A tryptophan on one helix, with glutamates, glutamines and leucines nearby, marked the binding site on transposase C of IS166, a homeodomain protein from Microbulbifer. The binder was a 126-residue nanobody, numbered sequentially along its chain. All structures and binding outcomes described here were computed, and none was measured.

Target sequence: MPLQVSSKALDPSEIRCLRRELEQEIAWLQRQQEALADSESENQQSLRRTLDGMIFSRRALLGRMPR

Starting nanobody: QVQLVESGGGLVQAGGSLRLSCAVSGRTSSSDVYGWFRQAPGKEREFVATIFGALGATLYADSVKGRFTISRDTAKNMVFLQMNSLKIEDTALYYCAVDEDYSGSFVPPNDNIDYWGQGTQVTVSS

Backbone model:
């Protein structure tokens, strides 16, 4: 189900959809990191740091969300 | 069956701009990952940009960061690449790609990407 994020408070079903989407995003981001494992190039190290930040921010958001 | 058709390529002077479009037909969902790749003659295809997730998060190769912007229009099933400050080394065949349900990898080495377009040529002259 496509998720629409609005400026108003989300209802319980929208929160569940967003949580599920964020969990899928984290899993996908982790697979990108695994694909970059053992890389020593400067470009790939920069990309790895960006992926770390994206994972961190999504985990932080999940931790603050109602269940 | 997803089909991808790129357009917007052409000949442009260094420092110029182009906007690439990718028309996406068939079934798509909010779980799809869209991306742009490019291949210069004699080189391997390389990742350029991806847009994913409910909030439209974006990720760029370092070589294009700050110059290129990926976006999407979900109502029109379009994905775009705005290319500014073009350099001669940006010359390549540019491909649109879609990965369904977060199943593949867009960063190098890219893997398990479900659908590719035919590509649109971008040629940057001095």
């Amino acid at each position: 189900m496509p998720l629409q994020v609005s400026s108003k408070a989300l209802d319980p079903s929208e929160i569940r959809c967003l949580r599920r989407e964020l969990e899928q995003e984290i899993a996908w981001l982790q697979r990108q990191q695994e694909a970059l494992a053992d890389s020593e190039s400067e470009n790939q190290q920069s990309l790895r740091r960006t992926l770390d930040g994206m994972i961190f921010s999504r985990r932080a958001l999940l931790g603050r969300m109602p269940r | 069956q997803v089909q991808l058709v790129e357009s917007g390529g052409g000949l442009v002077q260094a420092g110029g701009s182009l906007r690439l479009s990718c028309a996406v037909s068939g079934r798509t969902s909010s779980s799809d990952v869209y991306g742009w790749f490019r291949q210069a003659p004699g080189k391997e295809r390389e990742f350029v940009a991806t847009i994913f997730g409910a909030l439209g998060a974006t990720l760029y190769a370092d070589s294009v960061k700050g110059r290129f912007t990926i976006s999407r229009d979900t109502a029109k099933n379009m994905v775009f690449l705005q290319m500014n400050s073009l350099k001669i080394e940006d010359t390549a065949l540019y491909y649109c790609a879609v990965d369904e349900d977060y199943s593949g990898s867009f960063v190098p080495p890219n893997d398990n990407i479900d659908y590719w377009g035919q590509g649109t040529q971008v040629t940057v002259s001095s």

In the starting model, binder V33, F52, Y102 and F106 surrounded target W28. Each trial was compared with the parent, meaning the best design up to that point, which was initially the starting nanobody.

## Trial 1: position 102

Y102P, in CDR3, left predicted binding essentially unchanged and was not retained. The tyrosine had hydrogen-bonded to target E21 and packed against Q24, E25 and W28. Proline kept only the W28 contact and a backbone hydrogen bond to target R31. Shifts elsewhere, including new contacts from binder L55 to target L22 and E25, may have offset the losses.

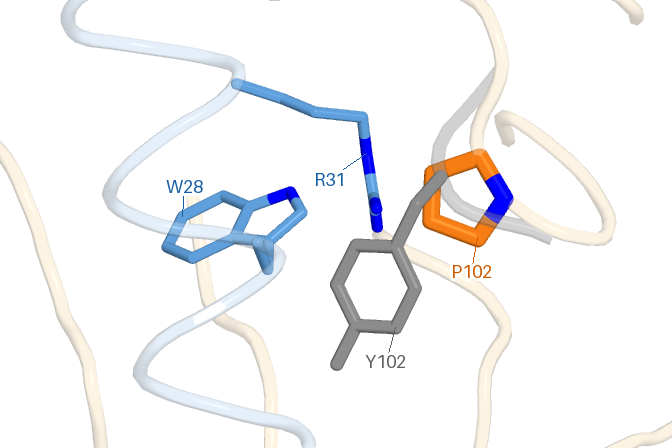
Y102P near target W28 and R31, with the old side chain in gray, the new one in orange and target residues in blue. The close-ups each come from a single predicted structure, whose polar contacts are dashed; a bond that most other predictions lack is treated as absent in the text.

## Trial 2: positions 31, 104 and 107

S31Y+G104D+V107A sharply reduced predicted binding, and no reliable complex emerged. In the parent, S31 in CDR1 grazed target Q24. In CDR3, the G104 backbone hydrogen-bonded to target W28 and Q32, while V107 packed against target Q32, L36 and L47. Aspartate may have crowded the close backbone approach and alanine may have underfilled the hydrophobic patch, but the effects were not separated.

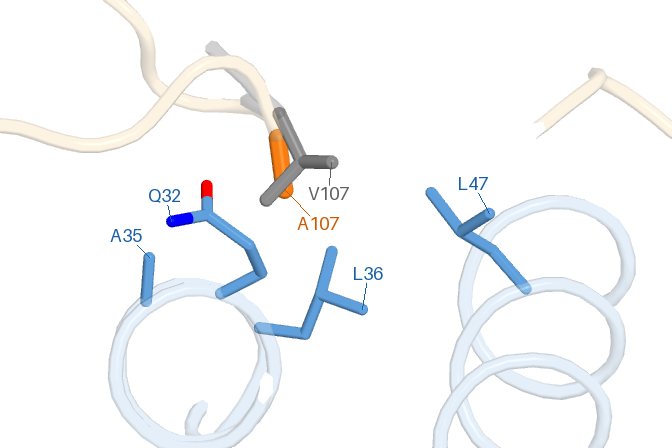
V107A with target Q32, A35, L36 and L47.

## Trial 3: position 106

F106S was predicted to weaken binding greatly. This CDR3 phenylalanine had rested against target W28, with its backbone hydrogen-bonded to Q32. The variant could not be placed with confidence. Serine can still offer the backbone bond, so the missing ring was the likelier cause.

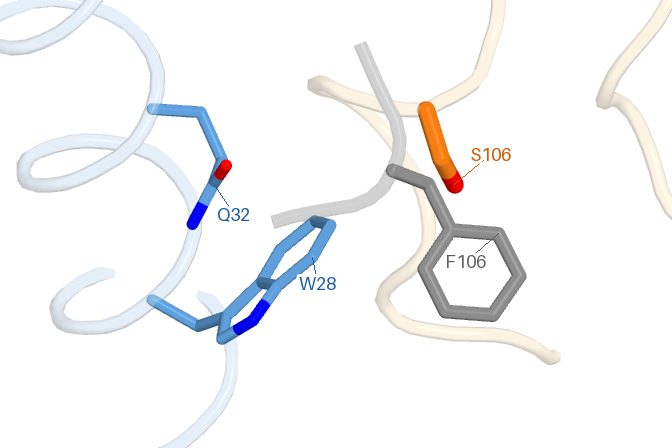
F106S beside target W28 and Q32.

## Trial 4: positions 54, 102 and 103

With A54L+Y102P+S103R, predicted binding was reduced and the pose became uncertain. A54 in CDR2 had contacted target E21, partly through a backbone hydrogen bond, and S103 in CDR3 had brushed target R31. Since Y102P alone was tolerated, suspicion fell on the other edits or the combination. Leucine beside a glutamate and arginine beside another arginine were both plausible mismatches.

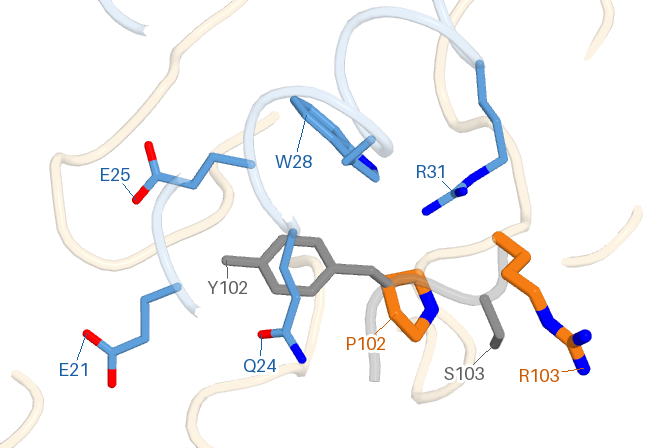
Y102P and S103R with target E21, Q24, E25, W28 and R31.

## Trial 5: positions 30, 59 and 106

S30Q+L59Q+F106V produced a large drop in predicted binding, with no dependable pose. S30 in CDR1 had been marginal to the interface, but L59 in CDR2 had covered target L47, T50, L51 and M54. Polar glutamine probably suited that largely hydrophobic surface poorly, and valine removed the F106 ring from target W28. Either change could have accounted for the drop.

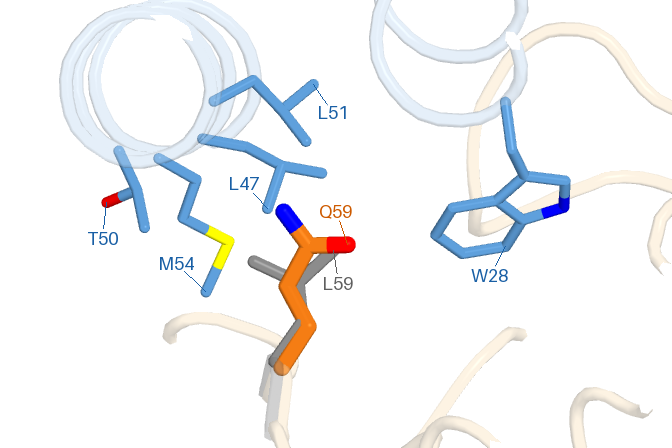
L59Q, overlaid on the parent's pose, with target W28, L47, T50, L51 and M54.

## Trial 6: position 52

F52M, in CDR2, was predicted to weaken binding. Phenylalanine had packed against target W28 and L29, whereas methionine gave no trustworthy placement. Both are hydrophobic, which suggested that a flat, rigid ring mattered here beyond hydrophobicity alone.

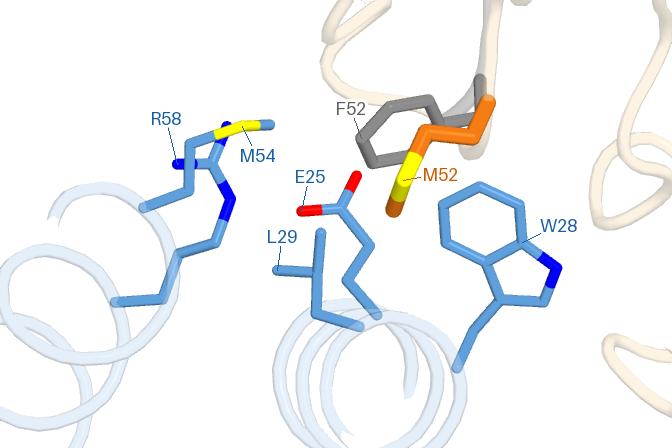
F52M among target E25, W28, L29, M54 and R58.

## Trial 7: positions 30, 50 and 52

For S30F+T50Y+F52Y, predicted binding was greatly reduced and the binding mode was unresolved. Binder S30 and T50 had only skimmed target M1 and W28, respectively. A large ring at CDR2 position 50 might have crowded the tryptophan, or the hydroxyl added at position 52 might have been buried without a partner. The trial could not distinguish these possibilities.

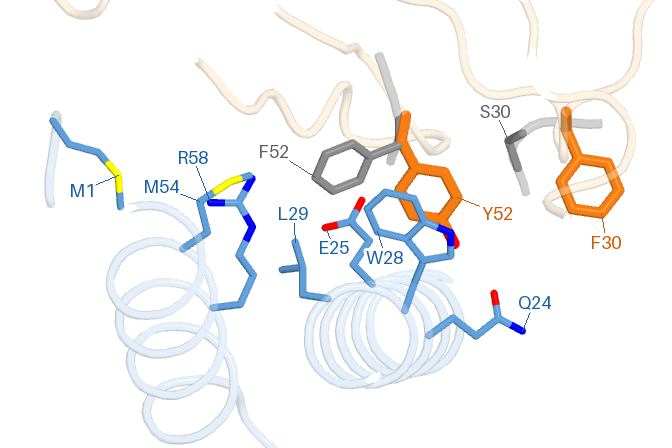
F52Y and S30F with target M1, Q24, E25, W28, L29, M54 and R58.

## Trial 8: position 30

S30N made no appreciable difference to predicted binding, and the parent was kept. Serine had lain just within reach of target M1, and asparagine formed no persistent contact. This CDR1 position appeared to contribute little.

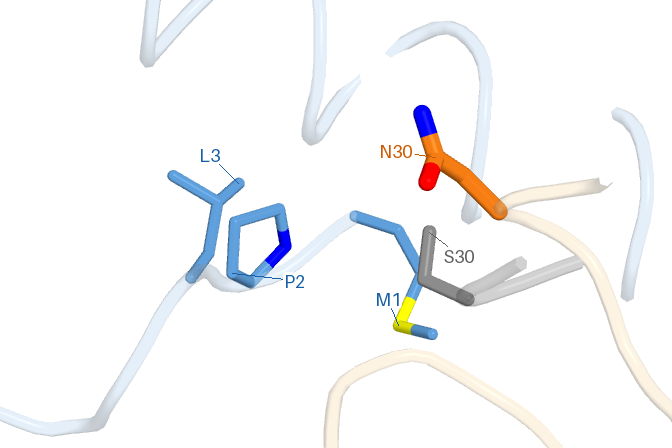
S30N near target M1, P2 and L3.

## Trial 9: position 52

Predicted binding was about the same with F52W, which was not adopted. Tryptophan preserved the packing on target W28 and L29, extended it to E25 and M54, and hydrogen-bonded to E25. In CDR3, V107 lost its packing on target Q32, and P108 replaced P109 against target A35. The larger ring seemed to fit, but its extra contacts brought no net gain.

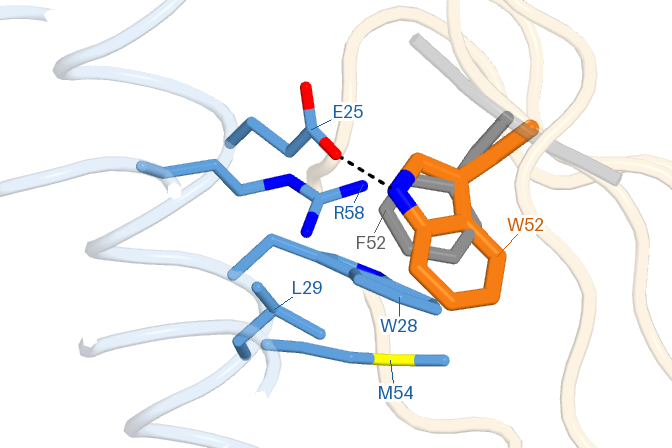
F52W among target E25, W28, L29, M54 and R58.

## Trial 10: position 53

G53Y was predicted to weaken binding severely. The CDR2 glycine had sat at the edge of contact with target E21 and E25, and the variant had no well-defined pose. Those faint contacts did not explain the result. The loop may have lacked room for tyrosine or needed glycine's backbone freedom.

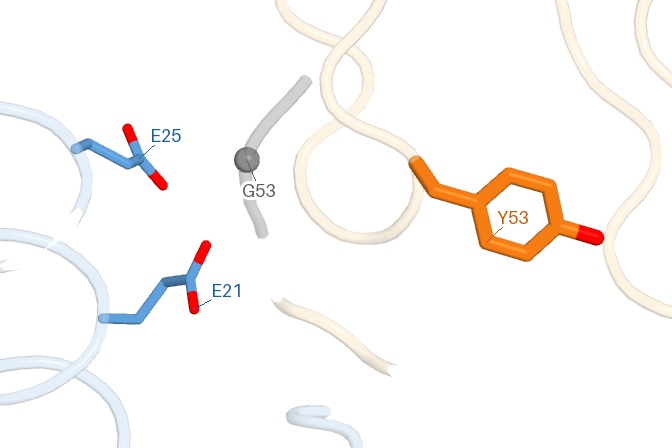
G53Y, overlaid on the parent's pose, with target E21 and E25.

## Trial 11: position 103

S103I reduced predicted binding and left the complex poorly determined. Serine had made only glancing contact with target R31, so little direct interaction was at stake. A branched hydrophobic side chain may instead have disturbed the CDR3 backbone next to G104.

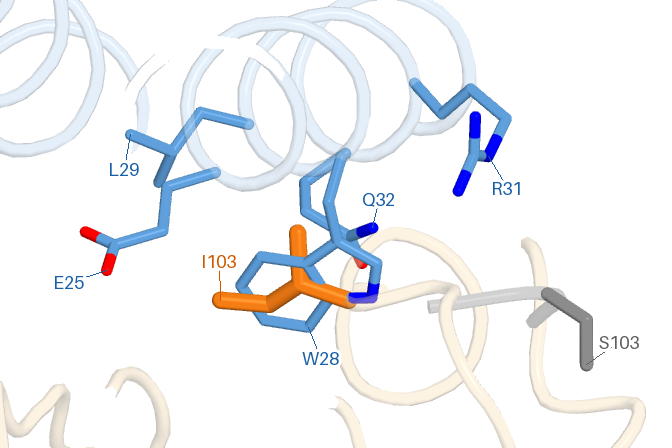
S103I, overlaid on the parent's pose, with target E25, W28, L29, R31 and Q32.

## Trial 12: positions 31, 52 and 108

S31M+F52T+P108I improved predicted binding, and this variant became the parent. M31 packed against target E21 and Q24, where serine had hardly reached. T52 kept the contact with target W28, lost L29 and hydrogen-bonded to E25. In CDR3, I108 settled against target A35 and L36, a nonpolar surface that proline had only grazed. Binder D99 also gained a hydrogen bond to target W28, while S105 lost one to Q32. This trial alone could not apportion the gain.

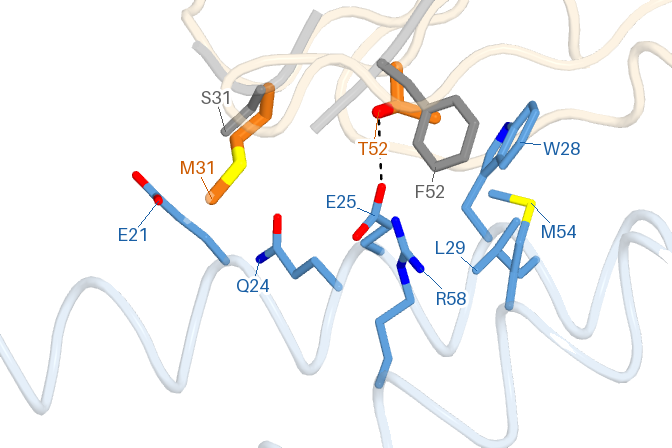
F52T and S31M with target E21, Q24, E25, W28, L29, M54 and R58.

## Trial 13: positions 55, 59 and 102

L55Y+L59M+Y102R lowered predicted binding steeply, and no convincing pose was found. In the new parent, L55 in CDR2 packed against target L3, L22 and E25, and L59 spanned target W28, L47, T50, L51 and M54. Y102 lay along target Q24, E25 and W28. Reshaping both leucine contacts may have spoiled the fit, and arginine brought positive charge near target R31, but no single cause was established.

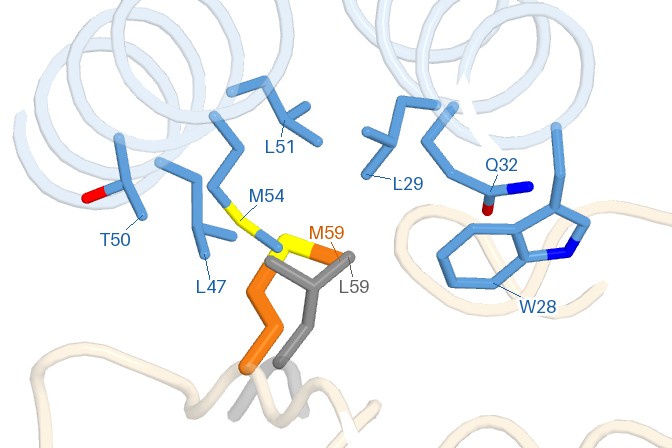
L59M with target W28, L29, Q32, L47, T50, L51 and M54.

## Trial 14: position 105

S105D, in CDR3, was predicted to weaken binding and was discarded. Serine had lightly touched target Q32 and A35, whereas aspartate formed a salt bridge with R31 and a hydrogen bond to Q32. However, the binder lost hydrogen bonds from the G104 backbone to target Q32 and from D99 to target W28, along with L55 packing on target L3. These losses, and the cost of desolvating a charge, may have outweighed the new pairing.

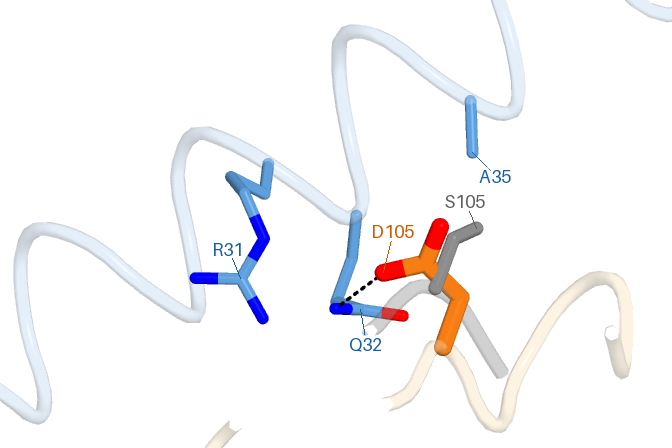
S105D beside target R31, Q32 and A35.

## Trial 15: position 52

T52F was predicted to strengthen binding greatly and was carried forward with M31 and I108. The restored ring gave up threonine's hydrogen bond to target E25 but packed against E25, W28, L29 and M54. Binder M31 lost contact with target Q24, and L55 with target L3 and E25. Filling this hydrophobic site was apparently worth more than the polar bond. The gain in trial 12 therefore probably came from S31M, P108I or both, despite F52T.

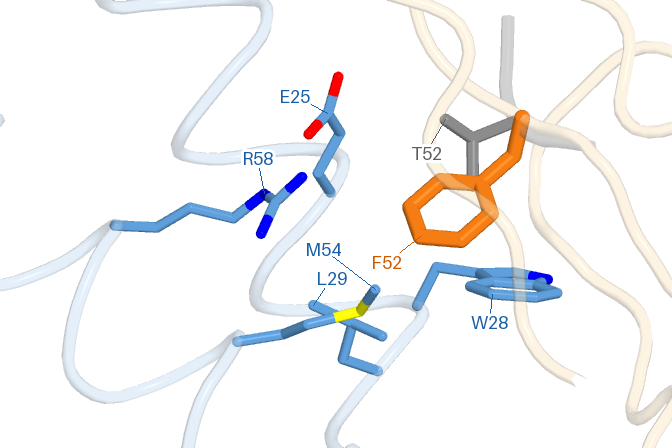
T52F among target E25, W28, L29, M54 and R58.

## Trial 16: positions 50, 54 and 59

Predicted binding was reduced by T50V+A54S+L59V, so the parent stood. Binder V50 lost threonine's faint contact with target W28, while S54 hydrogen-bonded to target E21, which alanine had only brushed in this parent. V59 reached only target M54, giving up W28, L47, T50 and L51. Binder F47 also lost contact with target L47, and F52 with target L29. Shortening L59 was the most plausible cause, although it was not tested alone.

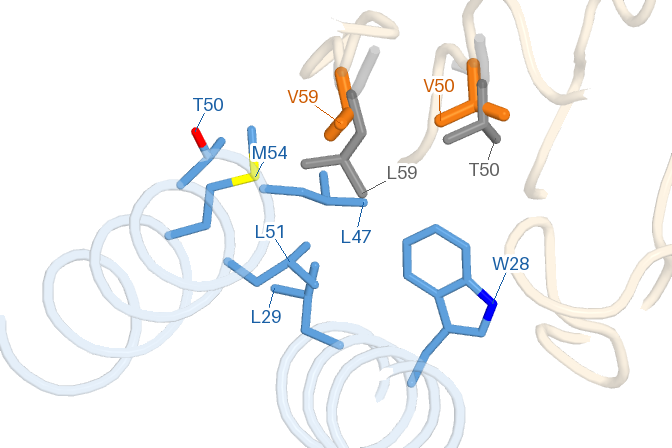
L59V and T50V with target W28, L29, L47, T50, L51 and M54.

## The best design and the target's preferences

The best design came from trial 15 and differed from the start by S31M+P108I. Its predicted binding was greatly improved, although the modelled interface was only moderately confident.

Final nanobody: QVQLVESGGGLVQAGGSLRLSCAVSGRTSSMDVYGWFRQAPGKEREFVATIFGALGATLYADSVKGRFTISRDTAKNMVFLQMNSLKIEDTALYYCAVDEDYSGSFVIPNDNIDYWGQGTQVTVSS

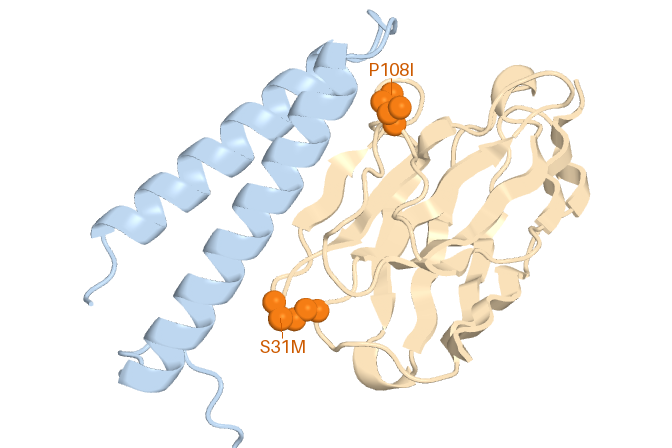
The whole final complex, with the target in pale blue, the binder in pale orange and side chains that differ from the start as orange spheres.

The predictions favored an aromatic enclosure of target W28. Binder position 106 did best with phenylalanine, and position 52 with phenylalanine or, in the starting background, tryptophan. Y102 also lined this site, but proline was tolerated there.

Aliphatic side chains were favored on the neighboring surface, with binder L59 over target L47, T50, L51 and M54, V107 against target L36 and L47, and I108 against target A35 and L36. Evidence for these came from combined edits. I108 was never separated from M31, though it had the clearer role in the final interface.

Polar anchoring came from the backbones of binder G104, F106 and V107 at target Q32, and from framework D62 and K65 around target S46. The models favored keeping glycine at binder position 53 and serine at 103 and 105. They argued against adding bulk at 53 or 103, and against trading ring packing or backbone hydrogen bonds for a new side-chain hydrogen bond or salt bridge.